The binder covered a largely hydrophobic surface on a bacterial isocitrate lyase/PEP mutase family protein: a strand near the N-terminus, with the loops and helices around it. In the starting model, the binder's fourth strand paired with that target strand while its first helix lay alongside. All structures and binding outcomes here were computed, not measured.

Target sequence: MKKTTFFKKLILDEEILILPGAFDALSAKIIEQVGFKAVTLGGYPASASLLGKPDVSLLTLTEMVNHTKNIVEAVDIPVFADGDTGHGNVTNVIRTVREFEKIGVAGLFIEDQLFPKRCGHMEGKKVIPTEEMIPKIKAAVDTRIDQDLVIMARTDALAVYGISIDYSPCWDESLCDIRYY

Starting binder: GRRLALAVVFDDDDDDDDDDKIDSVSVEVSDDNKAKVILEIDGMIVIVEANFPKNATDKEIKKVLEYAVAYAKAVAKFGLRHVEMTAIKADR

In silico complex, binder last:
Amino acid sequence: MKKTTFFKKLILDEEILILPGAFDALSAKIIEQVGFKAVTLGGYPASASLLGKPDVSLLTLTEMVNHTKNIVEAVDIPVFADGDTGHGNVTNVIRTVREFEKIGVAGLFIEDQLFPKRCGHMEGKKVIPTEEMIPKIKAAVDTRIDQDLVIMARTDALAVYGISIDYSPCWDESLCDIRYY
Amino acid sequence: GRRLALAVVFDDDDDDDDDDKIDSVSVEVSDDNKAKVILEIDGMIVIVEANFPKNATDKEIKKVLEYAVAYAKAVAKFGLRHVEMTAIKADR
Repeated sequence: MKKTTFFKKLILDEEILILPGAFDALSAKIIEQVGFKAVTLGGYPASASLLGKPDVSLLTLTEMVNHTKNIVEAVDIPVFADGDTGHGNVTNVIRTVREFEKIGVAGLFIEDQLFPKRCGHMEGKKVIPTEEMIPKIKAAVDTRIDQDLVIMARTDALAVYGISIDYSPCWDESLCDIRYY
Repeated sequence: GRRLALAVVFDDDDDDDDDDKIDSVSVEVSDDNKAKVILEIDGMIVIVEANFPKNATDKEIKKVLEYAVAYAKAVAKFGLRHVEMTAIKADR
């Protein structure tokens, strides 16, 4: 079974899916050895691990992809990657999805925070308008080669506006379109 | 908000291996569906920041926290001090 298909099934299961956050290949192998079914990588652990800096848009797409590749290669369990804001506009989102898909992630998330990001613990976080986010989500979904590649759209609107924003349904009704608030 | 005490759920085993010397486990659960699991083991402090979905039941939260303790114990042996965990529950 493809890792994408397996990860999609794990997410759609009624049972809660636990996703430990790796920050390098060693931590990912530990996660696998403990018996977790999947692993995630966030921008904050990646930025802290690679730069010793907060996640405020300092890592490039290439740096994130290369770091994530080391994790994908270290484990057999699905890897759920951090696509950040898509590293720019719709054109950048297309490249972001293709680069992450190429290295074998099972899915990635894209968030609506205004680029350049502020740390989630810092004041001044901003989100882009829904009218700008929807085309980015659509581009992410449409550019997939593997239709089981999970795209997750995350919103920081609750943290910024105190409201929930629902970006679903974005695309094909047969695909996973999962959001958190 | 209430803090959840999970010390009973994460009791030490009955062995005397020095790798199992958990000095303390504390859990700080916040109202924003986050928890901080703080493990003191073998003179080290290991922190796991856990995020759980808004619709998680108390049973599911306990499961996430049990896995957070297990993960903290595993990473302590490699000198890691601060790791994260999240959980996903489909809304269908």

## Design 1: I88->R

One would expect I88->R to bind more weakly than the starting design. On the binder's fourth strand, I88 had nestled among target I11, L19, F80 and M152, with a backbone hydrogen bond to L17. The variant could not be placed reliably, probably because this greasy pocket suited a charge poorly.

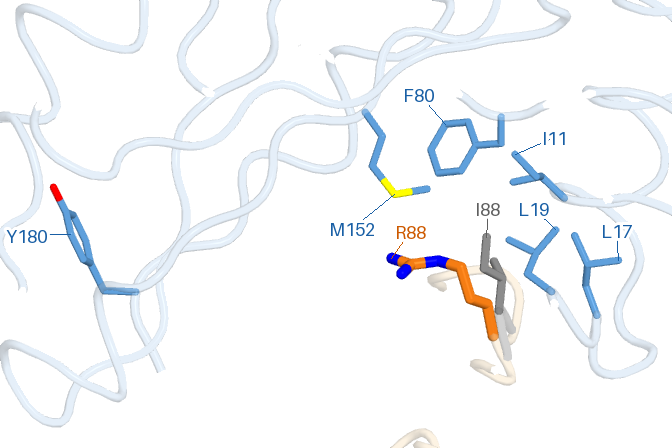
I88->R beside target I11, L19, F80 and M152, with the old side chain gray, the new one orange and target residues blue. Dashes in these pictures mark polar contacts in a single prediction; a bond that most other predictions lack is treated as absent in the text.

## Design 2: E84->D, M85->P

In silico, affinity fell sharply with E84->D and M85->P. Binder E84 had paired with the backbone of target G21, and M85 had covered target I18, P20 and F36. No clear binding mode survived. Proline may have distorted the strand, though neither mutation was tested alone.

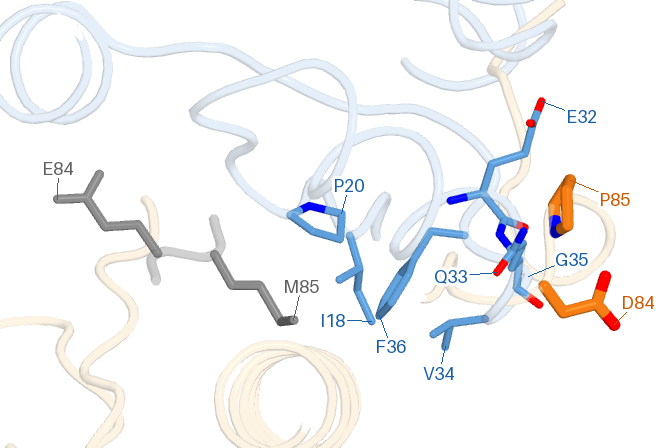
E84->D and M85->P, laid onto the earlier pose, near target I18, P20 and F36.

## Design 3: R92->S

The affinity prediction for R92->S was about level with the starting design. The binder's last residue lost its contact with target L12 and the pose shifted, suggesting that this contact contributed little. The mutation was not kept.

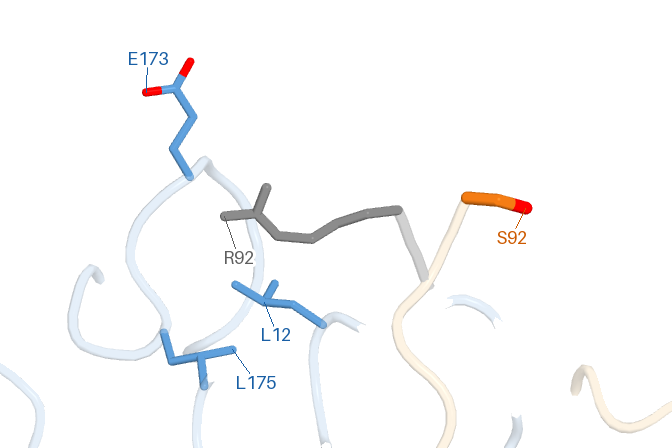
R92->S near target L12, E173 and L175.

## Design 4: Y67->F, M85->Y

In simulations, the Y67->F, M85->Y variant bound far less favorably than the starting design. Both original side chains had leaned on target I18 and F36, and the variant's placement was uncertain. Tyrosine at 85 may have crowded this shared patch, but the two effects could not be separated.

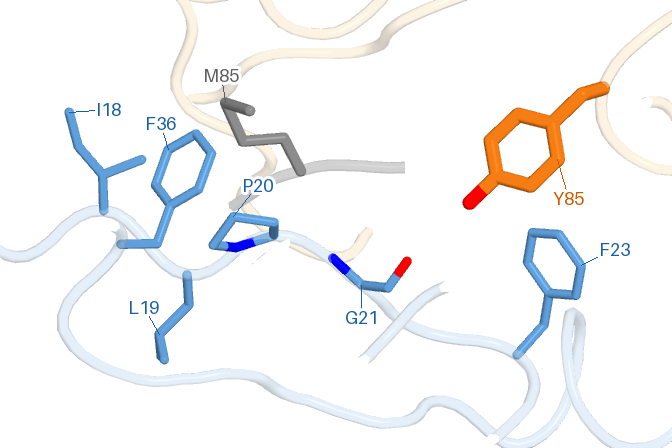
M85->Y, laid onto the earlier pose, near target I18, P20 and F36.

## Design 5: V64->A, A87->S

Incorporating V64->A and A87->S was predicted to reduce affinity. Binder V64 had touched target I18, and binder A87 target I16. Shrinking one and making the other polar plausibly weakened hydrophobic packing, although no dependable pose emerged to show it.

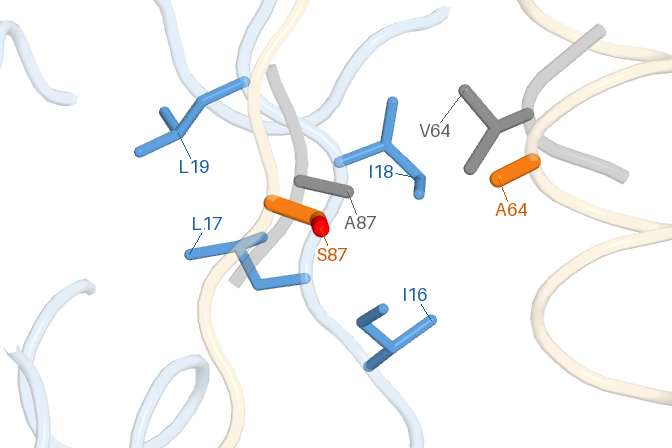
V64->A and A87->S beside target I16 and I18.

## Design 6: T86->I

One would expect T86->I to bind more tightly than the starting design. Isoleucine kept threonine's backbone hydrogen bond and packing with target L19, and also reached target T40, F80 and Y167. Still beta-branched, but larger and nonpolar, it probably filled this patch better. Elsewhere, binder D32 met target L158, and binder K54 formed a salt bridge with target D166. This became the working design.

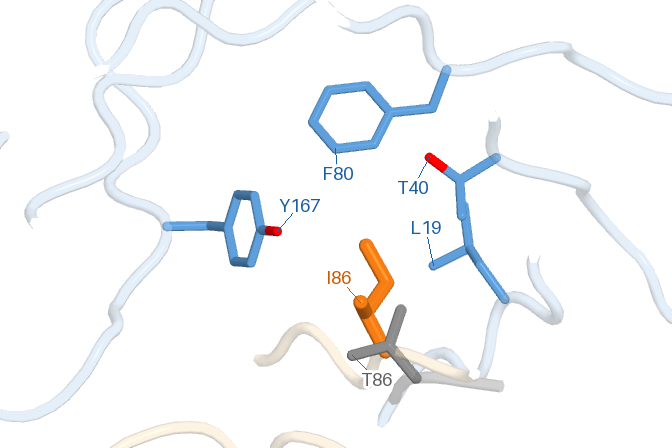
T86->I among target L19, T40, F80 and Y167.

## Design 7: V75->R

In silico, V75->R left affinity far below that of the working design. On the binder's helix, V75 had only grazed target I30, so lost contact hardly explained the drop. The variant had no convincing pose; perhaps a long, charged side chain did not fit there.

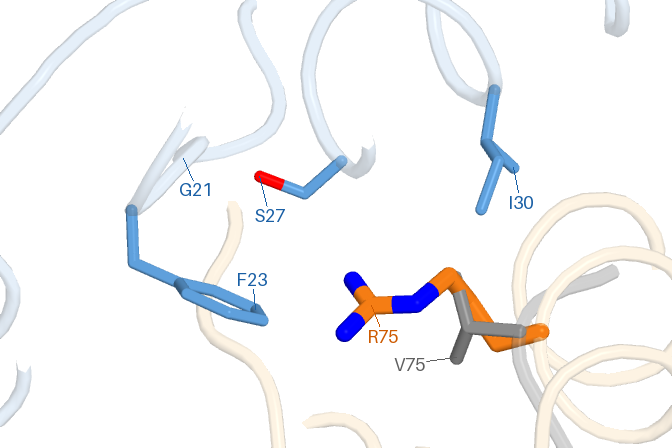
V75->R near target F23, S27 and I30.

## Design 8: N33->D

For N33->D, the prediction was a decline from the working design. Either residue, on the binder's second strand, merely brushed target S164. Binder M85 lost its contact with target F36, but the local contacts did not explain why.

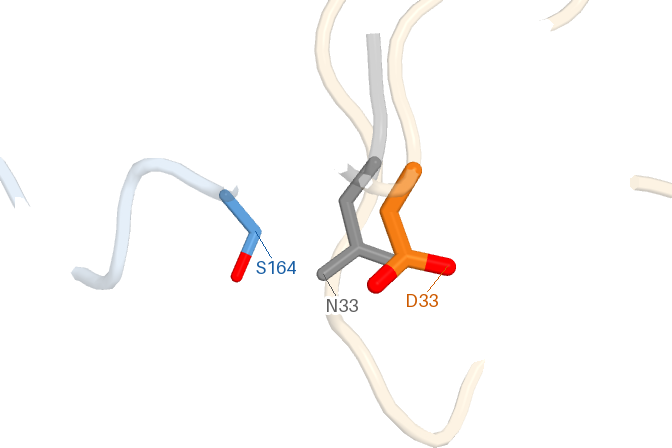
N33->D beside target S164.

## Design 9: I86->T, I88->M, R92->S

In simulations, combining I86->T, I88->M and R92->S made binding far less favorable. Both strand positions kept their backbone hydrogen bonds, but T86 lost its packing and M88 no longer reached target I11. Binder S92 lost the hydrogen bond to target L12, and contacts made by binder D32, K54 and V83 also disappeared. Undoing the earlier gain at 86 probably contributed.

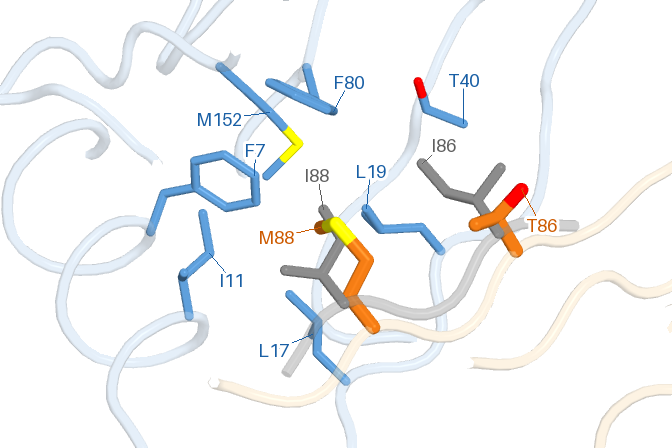
I86->T and I88->M near target I11, L19, F80 and M152.

## Design 10: I86->K

Incorporating I86->K was predicted to reduce affinity greatly. The isoleucine had rested against target L19, T40, F80 and Y167; with lysine, the complex was poorly defined. The likely cost was burying a charge on a mostly nonpolar surface.

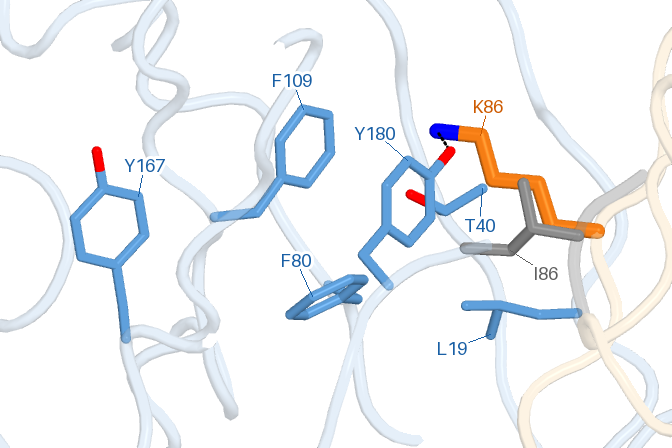
I86->K near target L19, T40, F80 and Y167.

## Design 11: N33->L, N51->L, R92->F

One would expect weaker binding than the working design with N33->L, N51->L and R92->F. Binder L33 settled against target S164, L51 lost a glancing contact with target I165, and F92 packed against target L12 instead of hydrogen bonding to its backbone. Binder D32 also left target L158. These changes singled out no one cause.

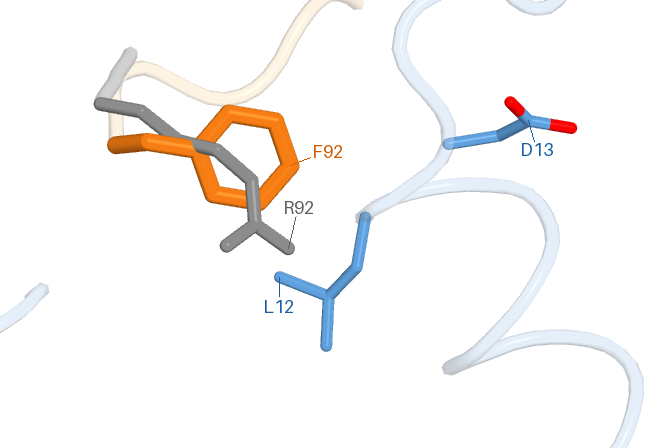
R92->F beside target L12 and D13.

## Design 12: E60->F, Y67->F, M85->V

In silico, affinity declined steeply with E60->F, Y67->F and M85->V. Binder E60 had contacted target I16, while Y67 and M85 shared target I18 and F36. The variant could not be positioned with confidence. Valine may have been too short to replace methionine, but either helix mutation could also have mattered.

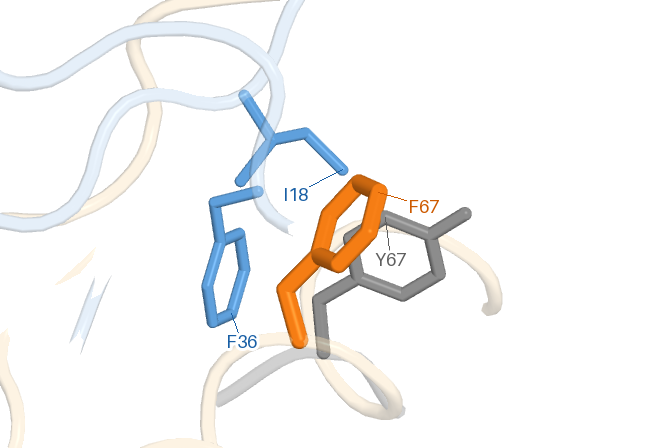
Y67->F, laid onto the earlier pose, beside target I18 and F36.

## Design 13: L80->Y, I88->L

The affinity prediction for L80->Y with I88->L was an improvement over the working design. In a binder loop, L80 had only skimmed target S27; tyrosine lay against target F23, D24 and S27 and hydrogen bonded to D24. Binder L88 preserved isoleucine's contacts, and binder A90 gained a backbone hydrogen bond with target I11. Tyrosine's ring and hydroxyl plausibly suited its partly polar patch, though neither mutation was isolated. Both were carried forward.

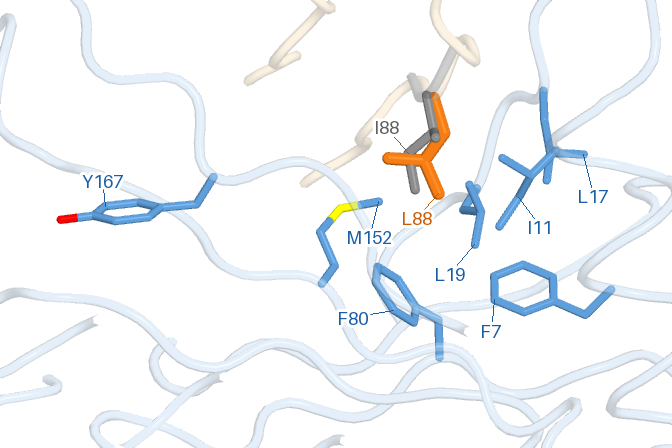
I88->L among target I11, L19, F80 and M152.

## Design 14: Y80->W, A90->R

In simulations, the Y80->W, A90->R variant bound far less favorably than the new working design. Tryptophan reached target L26 and I30 but gave up D24. Arginine traded the backbone pairing with target I11 for a hydrogen bond to target L12, and binder K63, V83 and E84 lost packing contacts. The added bulk may have unseated the interface.

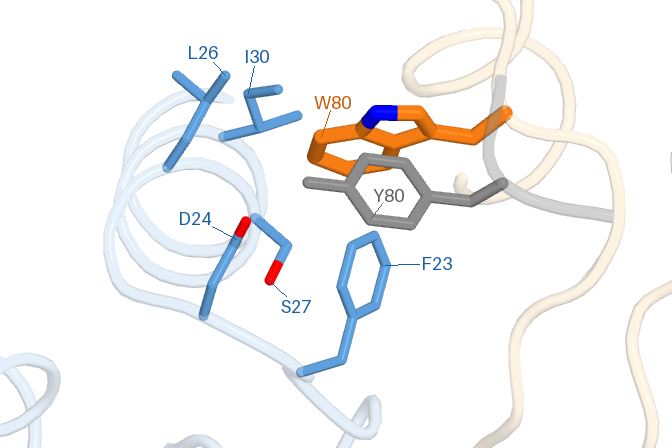
Y80->W near target F23, D24, L26, S27 and I30.

## Design 15: K54->R, V64->D, I86->T

Incorporating K54->R, V64->D and I86->T was predicted to cut affinity severely. Binder R54 hydrogen bonded to target Y181 but approached the like charge of target R179. Binder D64 put a carboxylate against hydrophobic target I18, and T86 lost target T40 and F80 while gaining Y180. Each could have contributed, as could contacts lost by binder K63, M85 and A90.

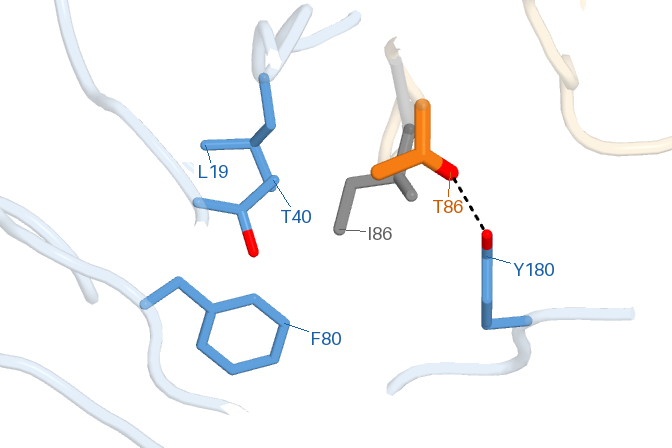
I86->T near target L19, T40, F80 and Y180.

## Design 16: N51->E, E60->D, Y67->E

One would expect N51->E, E60->D and Y67->E together to bind more tightly than the working design. On the binder's third strand, N51 had lacked a stable partner, whereas glutamate formed a salt bridge with target R154. On the helix, D60 still touched target I16, and E67 still met target I18 and F36. The salt bridge was a plausible source of the gain, but was not tested alone. All three mutations were kept.

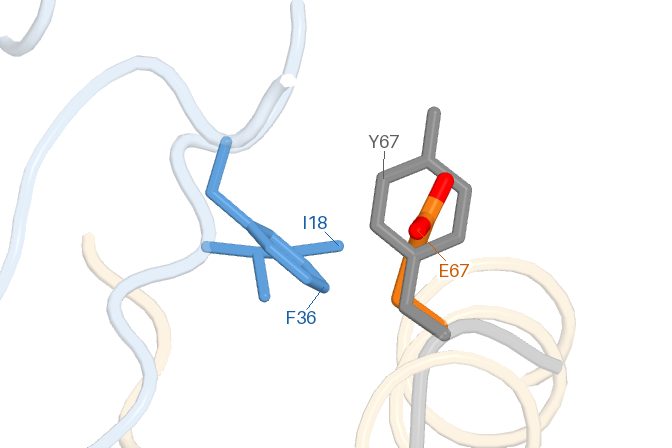
Y67->E beside target I18 and F36.

## What the target favored

Design 16 was the best overall, predicted to bind far better than the start. It carried N51->E, E60->D, Y67->E, L80->Y, T86->I and I88->L.

Final binder: GRRLALAVVFDDDDDDDDDDKIDSVSVEVSDDNKAKVILEIDGMIVIVEAEFPKNATDKDIKKVLEEAVAYAKAVAKFGYRHVEMIALKADR

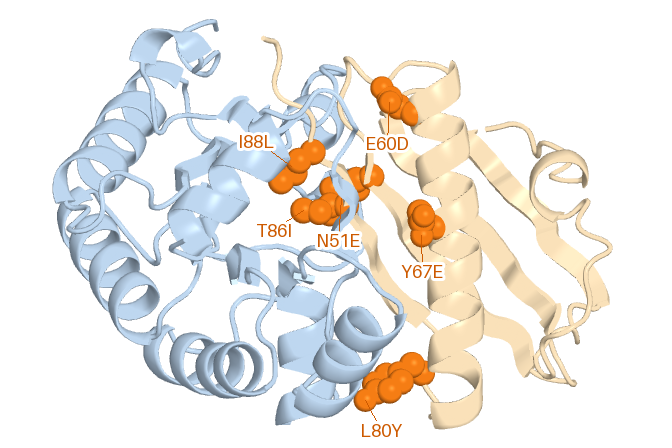
The final complex, with the target pale blue, the binder pale orange and side chains that differ from the start as orange spheres.

The predictions favored a binder strand paired with the target backbone at L17, L19 and G21 and carrying nonpolar side chains: methionine at 85, isoleucine at 86, and leucine or isoleucine at 88. Only the gain at 86 was shown by a single mutation. The binder's helix added packing through V64, Y71 and F78, while position 67 did not need a ring. Around this core, the favored combinations placed binder Y80 by target D24 and binder E51 by target R154, and retained the small A90.

The predictions argued most directly against positive charges at binder 75, 86 and 88, and aspartate at 33. Replacing binder M85 or V64, or pairing tryptophan at 80 with arginine at 90, also accompanied weaker predicted binding, though only in designs with several mutations.